# Minibinder design against a Halobacteriales NTP pyrophosphohydrolase

A tryptophan on a target loop marks this site on an NTP pyrophosphohydrolase from unclassified Halobacteriales. The starting 82-residue minibinder lays its first helix across that ring, pairs a short strand with a target strand, and rests its second helix against another loop. All structures and binding outcomes here are computed estimates, and none has been measured.

Target sequence, possibly a single domain: MAEINEERVADHKARLLDRYDDVERRETEFRMPDSEFPEHREYARDGYIGAAYAWIVRTPEQAPPLSASMAESDADDADRVLCILHRGATHWDIPGGGHEGEESFAETAVREVREETAITCEVTDLLLLEHEVTVADGYDDRLHTLWTYFGAEYRGGSLSIQHTELNGAAWFRERPPKLKDNPATLADKQFE

Starting binder: MDDFVFSDSDDEDTAEELRQAFLEEFRHDVRSIKKKYSDKDEREEKASEVFQEFMQLFQSFDFDYDLDDEELKRLFMEWFDR

Computed backbone of the complex, before any changes:
């Protein structure tokens, strides 16, 4: 029995909890089909330890005018959140992606947002931290990952997309009707 | 228009989701202008600019569907006049 990436995940988790206050935490176990487990175990052995996503808010004061002749102060009337649509998908998601190398998970979020959408953001909160352990009935090994959901503020950039990965991206003033589960949970909390 | 970007999709369901999101954002922008401006000439000027930006973006869609410029213009007039 091996606890793959347990120590590395624990180190990142401790740093995140030291840096951010009032973090919602989840401890989960995912039971994966035996046929899929060997491939995911190889990803874990190669250094995969999870992903980071960003709930990015842009204020009306930061927004471009709705039309060229509008005063900057009249341009927009609501906070907006950046959502993306992966190629072939029908449900909107928030931007993010896999942790790489020696970066922090907050650095992962900022990097992935810029790569996918050209947007610069500043992480301000850790909204949700999930420590997942993946198991399978036919195997004794346990795969450790972190799933991290940050709150962030828009800091600059004009929206553009990485066409090989995304079919779309937009600043939404209201949640899209088809939104993936974790972003939907965050949307409910943010409207309180 | 900086608030919505897309690339063409061969998947019909994905393309429909993009179209619906685009139309909904367009509707919100038109409604917001009506809310912000009470002067008729000012509202028409601002809304016309938004319409032109949406038309340019809409015309870059490469769908195998019968949605055209006339339908978008009709929707604009419907939302703006209400």
């Amino acid at each position: 029995m091996a606890e793959i990436n347990e120590e590395r995940v624990a180190d990142h988790k401790a740093r995140l909890l030291d840096r951010y206050d009032d973090v919602e935490r989840r401890e989960t176990e995912f039971r994966m089909p035996d046929s899929e487990f060997p491939e995911h175990r190889e990803y874990a052995r190669d250094g995969y330890i999870g992903a980071a996503y960003a709930w990015i808010v842009r204020t009306p004061e930061q927004a471009p005018p709705l039309s060229a002749s509008m005063a900057e102060s009249d341009a927009d009337d609501a906070d907006r959140v950046l959502c993306i649509l992966h190629r072939g998908a029908t449900h909107w998601d928030i931007p993010g992606g896999g942790h790489e190398g020696e970066e922090s998970f907050a650095e992962t979020a900022v990097r992935e947002v810029r790569e996918e959408t050209a947007i610069t953001c500043e992480v301000t909160d850790l909204l949700l931290l999930e420590h997942e352990v993946t198991v399978a009935d036919g195997y004794d090994d346990r795969l450790h990952t972190l799933w991290t959901y940050f709150g962030a503020e828009y800091r600059g950039g004009s929206l553009s997309i990485q066409h090989t990965e995304l079919n779309g991206a937009a600043w939404f003033r209201e949640r899209p009707p088809k939104l993936k589960d974790n972003p939907a949970t965050l949307a409910d909390k943010q409207f309180e | 228009m900086d608030d919505f970007v897309f690339s063409d999709s061969d998947d019909e369901d994905t393309a429909e989701e993009l179209r619906q999101a685009f139309l909904e954002e367009f509707r919100h922008d038109v409604r917001s202008i009506k809310k912000k401006y009470s002067d008729k000439d000012e509202r028409e000027e601002k809304a016309s600019e938004v319409f032109q930006e949406f038309m340019q973006l809409f015309q870059s869609f490469d769908f195998d569907y019968d949605l055209d410029d006339e339908e978008l213009k009709r929707l604009f007039m419907e939302w703006f006049d209400r």

Every mutation is in the binder, and each mutant is compared with the parent sequence, the best design up to that point.

## p.His28Asp

The p.His28Asp mutation is expected to hurt greatly. His28 packs against target Arg173, whereas the mutant has no reliable bound arrangement. Aspartate might seem to suit an arginine, but it removes the ring and adds negative charge near target Glu174, either of which could be costly.

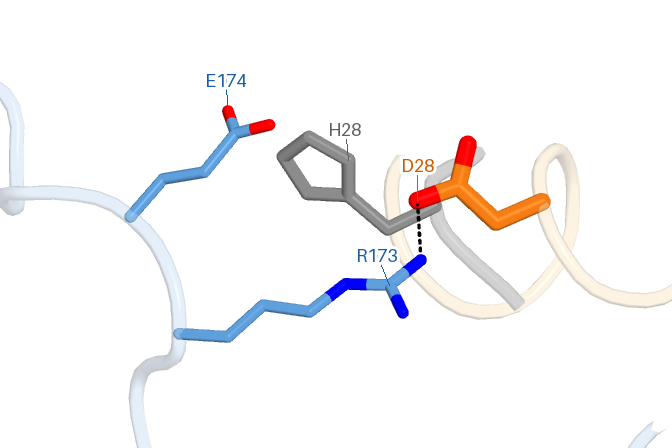
The p.His28Asp mutation near target Arg173 and Glu174, with the old side chain gray, the new one orange and target residues blue, as in all close-ups. These views use one predicted model apiece and draw its polar contacts as dashes; only those that persist from model to model count as bonds in the text.

## p.Thr14Ile, p.Glu17Ser and p.Tyr37Trp

With p.Thr14Ile, p.Glu17Ser and p.Tyr37Trp, the modelled interface deteriorates sharply, and the binder cannot be placed with confidence. In the parent, Thr14 hydrogen-bonds to the backbone of target Gly88 and Ala89, Glu17 bonds to target Trp92, and Tyr37 touches target Met70. Isoleucine lacks the hydroxyl, serine has less reach and tryptophan adds bulk, but their effects cannot be separated.

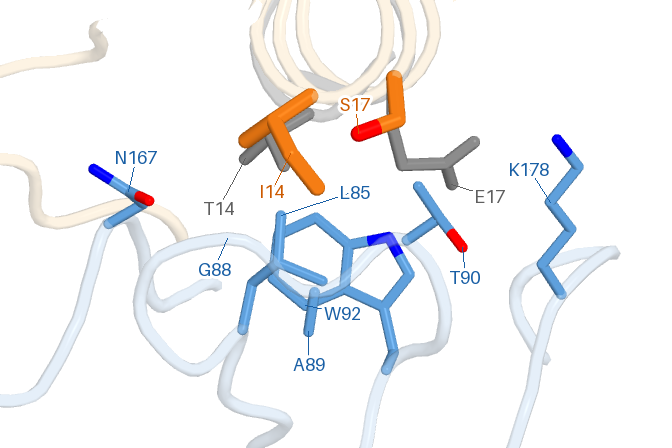
The p.Thr14Ile and p.Glu17Ser mutations, laid onto the parent's pose, near target Gly88, Ala89 and Trp92.

## p.Ile33Arg and p.Lys36Gln

The mutant carrying p.Ile33Arg and p.Lys36Gln is expected to be a weaker binder. Ile33 packs on target Leu66, and Lys36 lies against target Asp74, Asp76 and Asp77. Their replacements only graze target Met70 and, for Gln36, Ala71. Losing a hydrophobic contact or the charge facing those acids could explain this.

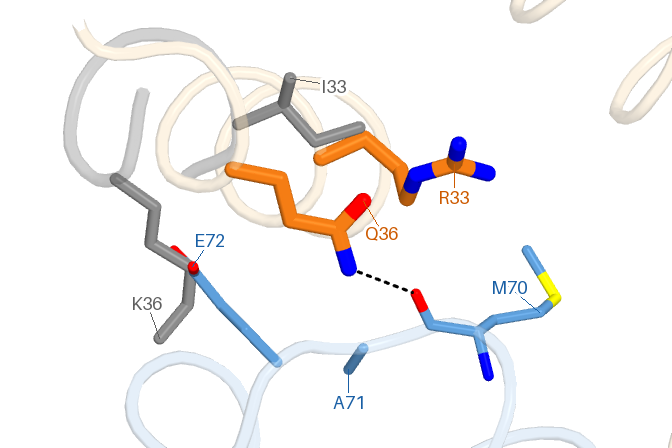
The p.Lys36Gln and p.Ile33Arg mutations near target Met70, Ala71 and Glu72, with the old binder laid onto the new pose.

## p.Tyr37Leu

The calculation is essentially indifferent to p.Tyr37Leu. Tyrosine rests on target Met70, while leucine makes no lasting contact, suggesting that this ring contributes little. The parent stays.

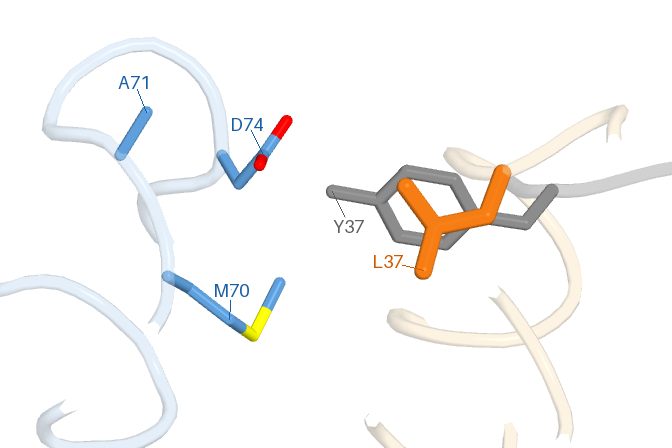
The p.Tyr37Leu mutation near target Met70, Ala71 and Asp74.

## p.Ala21Gly, p.Lys36Gln and p.Lys46Glu

Together, p.Ala21Gly, p.Lys36Gln and p.Lys46Glu are strongly disfavored by the calculation. No dependable complex emerges. Glycine removes the methyl touching target Trp92 and Phe172 and may loosen the helix. Gln36 again withdraws charge from the target's acidic loop, and Glu46 reverses the charge beside target Ser69 and Met70. Any could contribute.

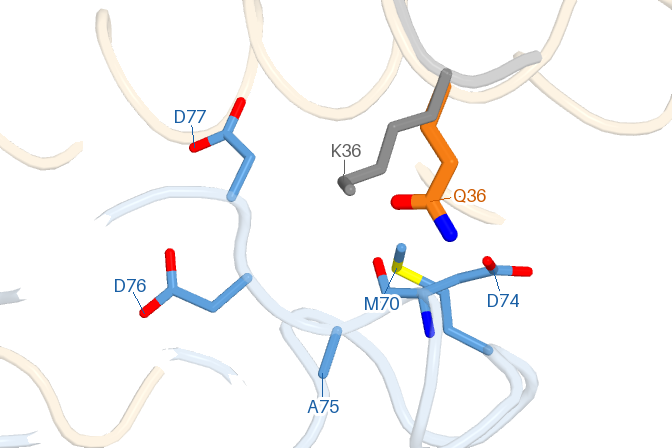
The p.Lys36Gln mutation, laid onto the parent's pose, near target Asp74, Asp76 and Asp77.

## p.Asp29Ala and p.Lys35Arg

The pair p.Asp29Ala and p.Lys35Arg is expected to help, and becomes part of the parent sequence. Ala29 gives up a salt bridge to target Arg80 but still packs on target Leu66, a neighbor that may prefer a nonpolar partner. Arg35 forms a salt bridge with target Asp77, which lysine only brushed. Elsewhere, binder Glu17 trades target Trp92 for a salt bridge with Lys178. Neither mutation can take sole credit.

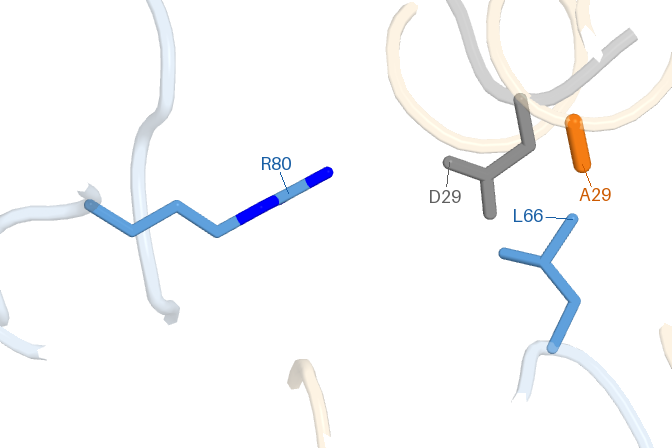
The p.Asp29Ala mutation near target Leu66 and Arg80.

## p.Glu53Gln

Predicted binding is about unchanged by p.Glu53Gln, which is not kept. Glutamate touches target Ser67 and bonds to the Ala68 backbone; glutamine bonds to the target's Leu66 backbone instead. The charge appears dispensable.

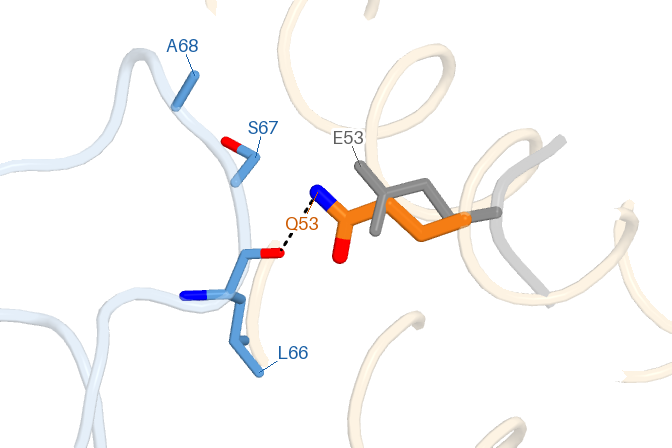
The p.Glu53Gln mutation near target Leu66, Ser67 and Ala68.

## p.Phe6Asn, p.Glu17Arg and p.Glu49Asn

The modelled interface deteriorates with p.Phe6Asn, p.Glu17Arg and p.Glu49Asn. Arg17 packs on target Leu85 and Trp92 but replaces the Lys178 salt bridge with neighboring positive charges, a plausible penalty. Asn6, like phenylalanine, only skims the target, and Asn49 touches target Ser69 without the former hydrogen bond.

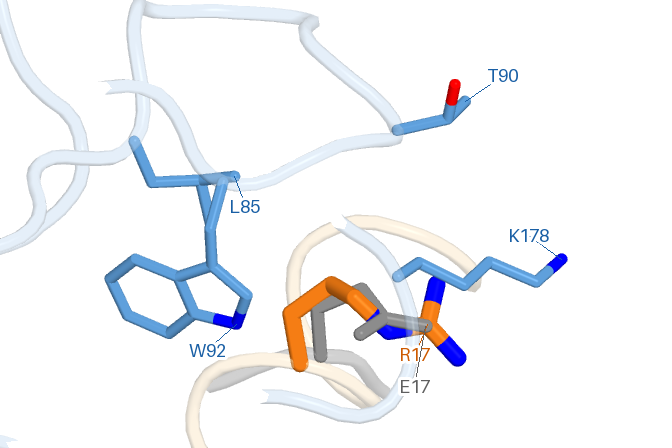
The p.Glu17Arg mutation near target Leu85, Thr90, Trp92 and Lys178.

## p.His28Tyr and p.Ala29Ser

Combining p.His28Tyr and p.Ala29Ser is expected to make little difference, so the parent stands. Tyr28 still packs on target Arg173, exchanging histidine's hydrogen bond there for bonds to target Asp76 and Asp77. Ser29 has only faint contact with target Leu66. A polar ring may be what position 28 needs.

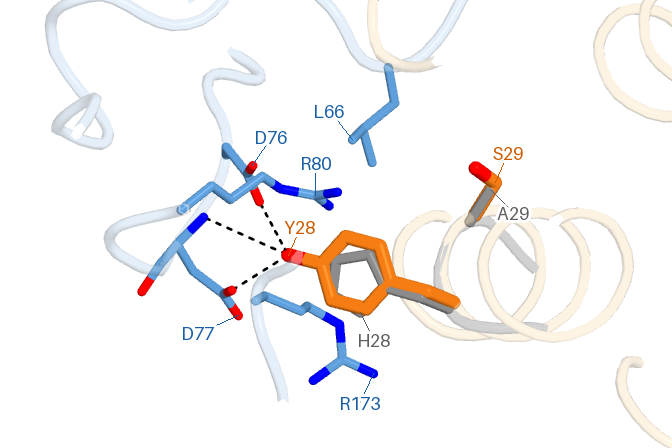
The p.His28Tyr and p.Ala29Ser mutations near target Leu66, Asp76, Asp77 and Arg173.

## p.Val50Pro

The calculation disfavors p.Val50Pro. Proline gains contact with target Met70, where this parent's valine has no stable partner, but binder Lys46 loses its bond to the target's Ser69 backbone and binder Leu18 leaves target Trp92. Proline lacks a backbone NH and probably distorts the second helix.

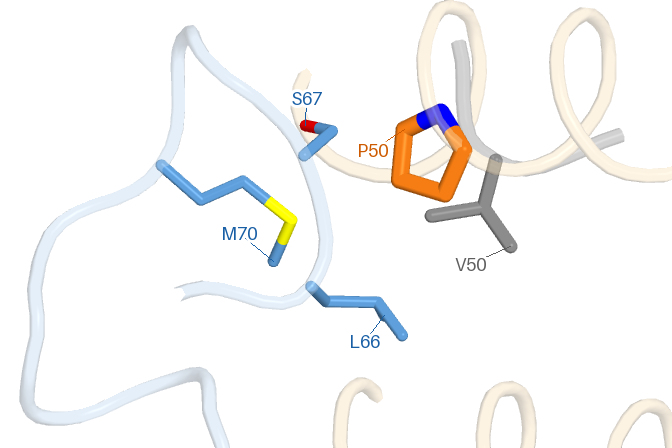
The p.Val50Pro mutation near target Leu66, Ser67 and Met70.

## p.Thr14Trp and p.Lys36Tyr

With p.Thr14Trp and p.Lys36Tyr, the design is expected to be a much weaker binder. Trp14 keeps a bond to the target's Ala89 backbone but loses Gly88, and binder Asp8 loses its bonds to target Arg87 and Asn167, suggesting crowding. Tyr36 still touches target Asp74 and bonds to the Ala75 backbone, but offers that acidic loop no positive charge.

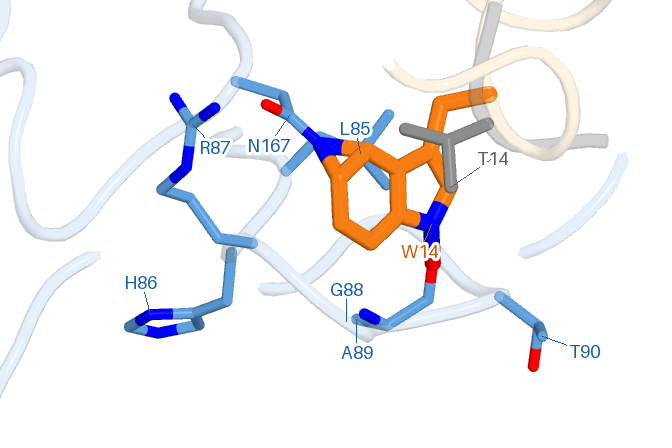
The p.Thr14Trp mutation near target Arg87, Gly88, Ala89 and Asn167.

## p.Glu17Arg, p.Leu18Ile and p.Tyr37Phe

The combination of p.Glu17Arg, p.Leu18Ile and p.Tyr37Phe is expected to hurt substantially. Arg17 again confronts target Lys178. Ile18 keeps target Asn167 but loses leucine's packing on Leu85 and Trp92, perhaps because it branches closer to the backbone. Phe37 retains target Met70 but lacks the hydroxyl that bonded to Asp74. The penalty may be shared.

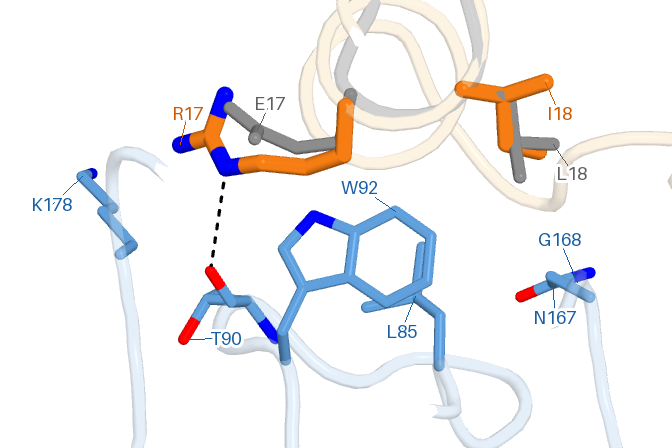
The p.Glu17Arg and p.Leu18Ile mutations near target Leu85, Trp92, Asn167 and Lys178.

## p.Ala21Val

The modelled interface improves with p.Ala21Val, which is carried forward. Valine meets the same target rings as alanine, Trp92 and Phe172, and its extra methyl groups probably fill the space better. Binder Glu17 also regains its bond to target Trp92, and binder Glu24 forms a salt bridge with target Arg173.

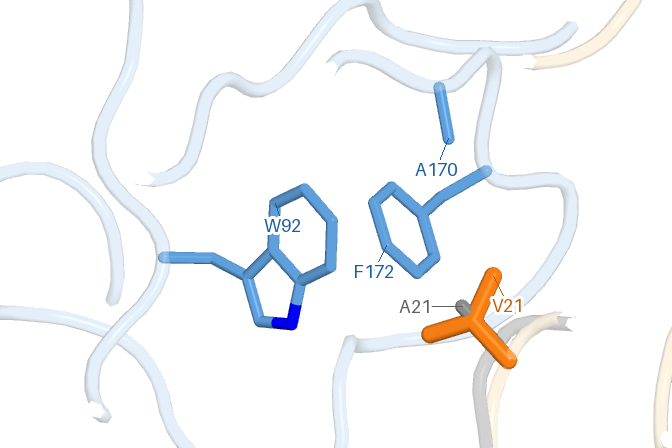
The p.Ala21Val mutation near target Trp92, Ala170 and Phe172.

## p.Phe6Leu, p.Glu25Gln and p.Val50Thr

Weaker binding is expected from p.Phe6Leu, p.Glu25Gln and p.Val50Thr together. Gln25 reduces the salt bridge with target Arg80 to a hydrogen bond, and Leu6 skims less of the target than phenylalanine. Thr50 swaps packing on target Leu66 for bonds to Ser67 and Ser69, which apparently do not compensate.

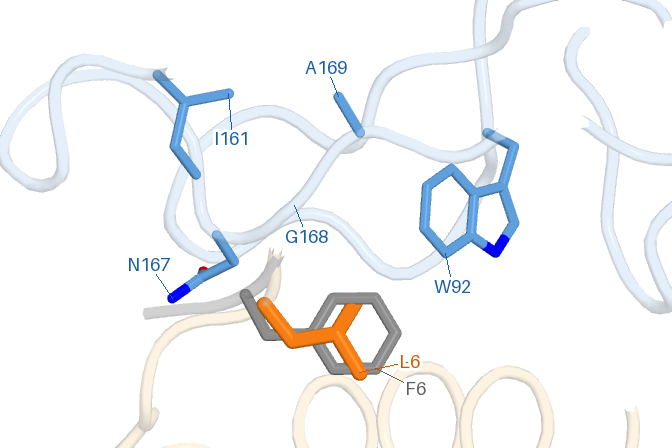
The p.Phe6Leu mutation near target Trp92, Ile161 and Asn167.

## p.Asp3Asn, p.Val5Thr and p.Glu49Ala

The calculation favors the mutant with p.Asp3Asn, p.Val5Thr and p.Glu49Ala, and it becomes the parent sequence. Asn3 loses salt bridges to target Arg58 and Arg80 but hydrogen-bonds to Arg58, keeps the backbone pairing with Trp171, and escapes repulsion from Asp76. Thr5, branched like valine, preserves packing on target Leu159 and Ile161 and pairing with Ala169. Ala49 gives up a bond to target Ser69, while binder His28 gains one to target Asp76. Shedding negative charge near the acidic loop may help, though the contacts do not settle the cause.

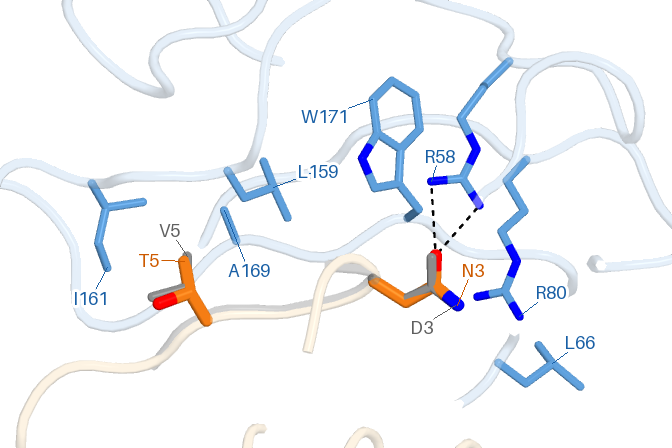
The p.Asp3Asn and p.Val5Thr mutations near target Arg58, Leu159, Ile161, Ala169 and Trp171.

## p.His28Tyr and p.Glu53Asp

The modelled interface holds about level with p.His28Tyr and p.Glu53Asp, and neither is kept. Tyr28 preserves packing on target Leu66 and Arg173 but loses the bonds to Asp76 and Arg173. Asp53 retains target Ser67 and Ala68 and adds bonds to Ser69. These changes may offset each other.

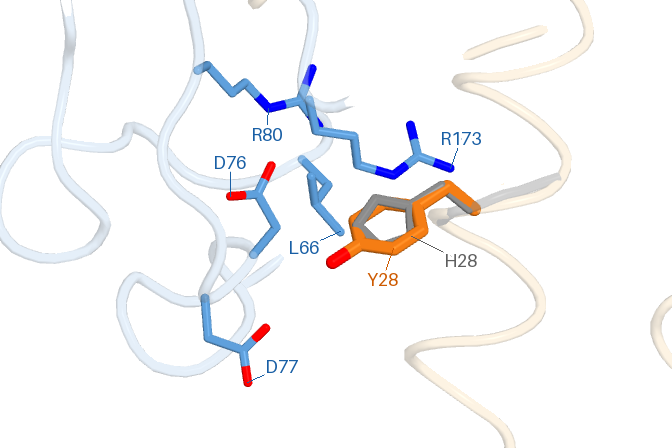
The p.His28Tyr mutation near target Leu66, Asp76 and Arg173.

## The resulting design

The best design carries p.Asp3Asn, p.Val5Thr, p.Ala21Val, p.Asp29Ala, p.Lys35Arg and p.Glu49Ala. It is expected to be a much stronger binder than the start, and its interface is predicted with confidence.

Final binder: MDNFTFSDSDDEDTAEELRQVFLEEFRHAVRSIKRKYSDKDEREEKASAVFQEFMQLFQSFDFDYDLDDEELKRLFMEWFDR

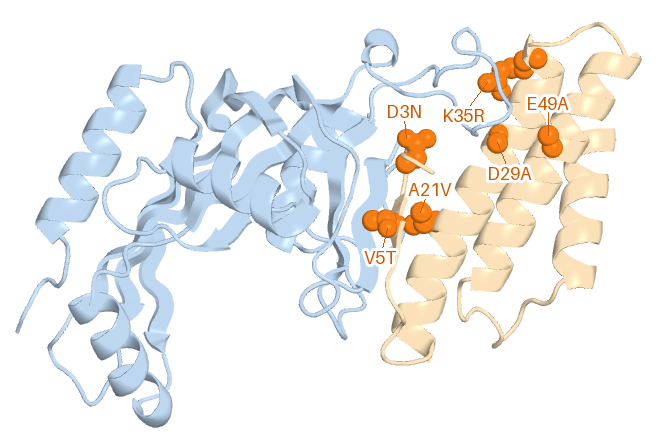
The final complex, with the target pale blue, the binder pale orange and side chains that differ from the start as orange spheres.

## What this target wants

The predictions favor hydrophobic packing around target Trp92, with leucine at binder position 18 and valine at 21, the only gain traced to a single mutation. Binder positions 3, 5 and 7 pair their backbones with target Trp171, Ala169 and Asn167, and the first two accept neutral polar side chains. Position 28 suits a polar ring against target Arg173.

The favored designs keep a small hydroxyl side chain at binder position 14, acids at 17 and 25 facing target Lys178 and Arg80, and bases at 35 and 36 beside the target's aspartates. They also keep isoleucine at 33 and accept alanine at 29 and 49. These preferences come from combined mutations and are less certain. Positions 37 and 53 appear more tolerant.

The calculation argues against aspartate at binder position 28 and proline at 50 and, more tentatively, against bulk at 14, arginine at 17, isoleucine at 18, glycine at 21 and loss of positive charge at 36.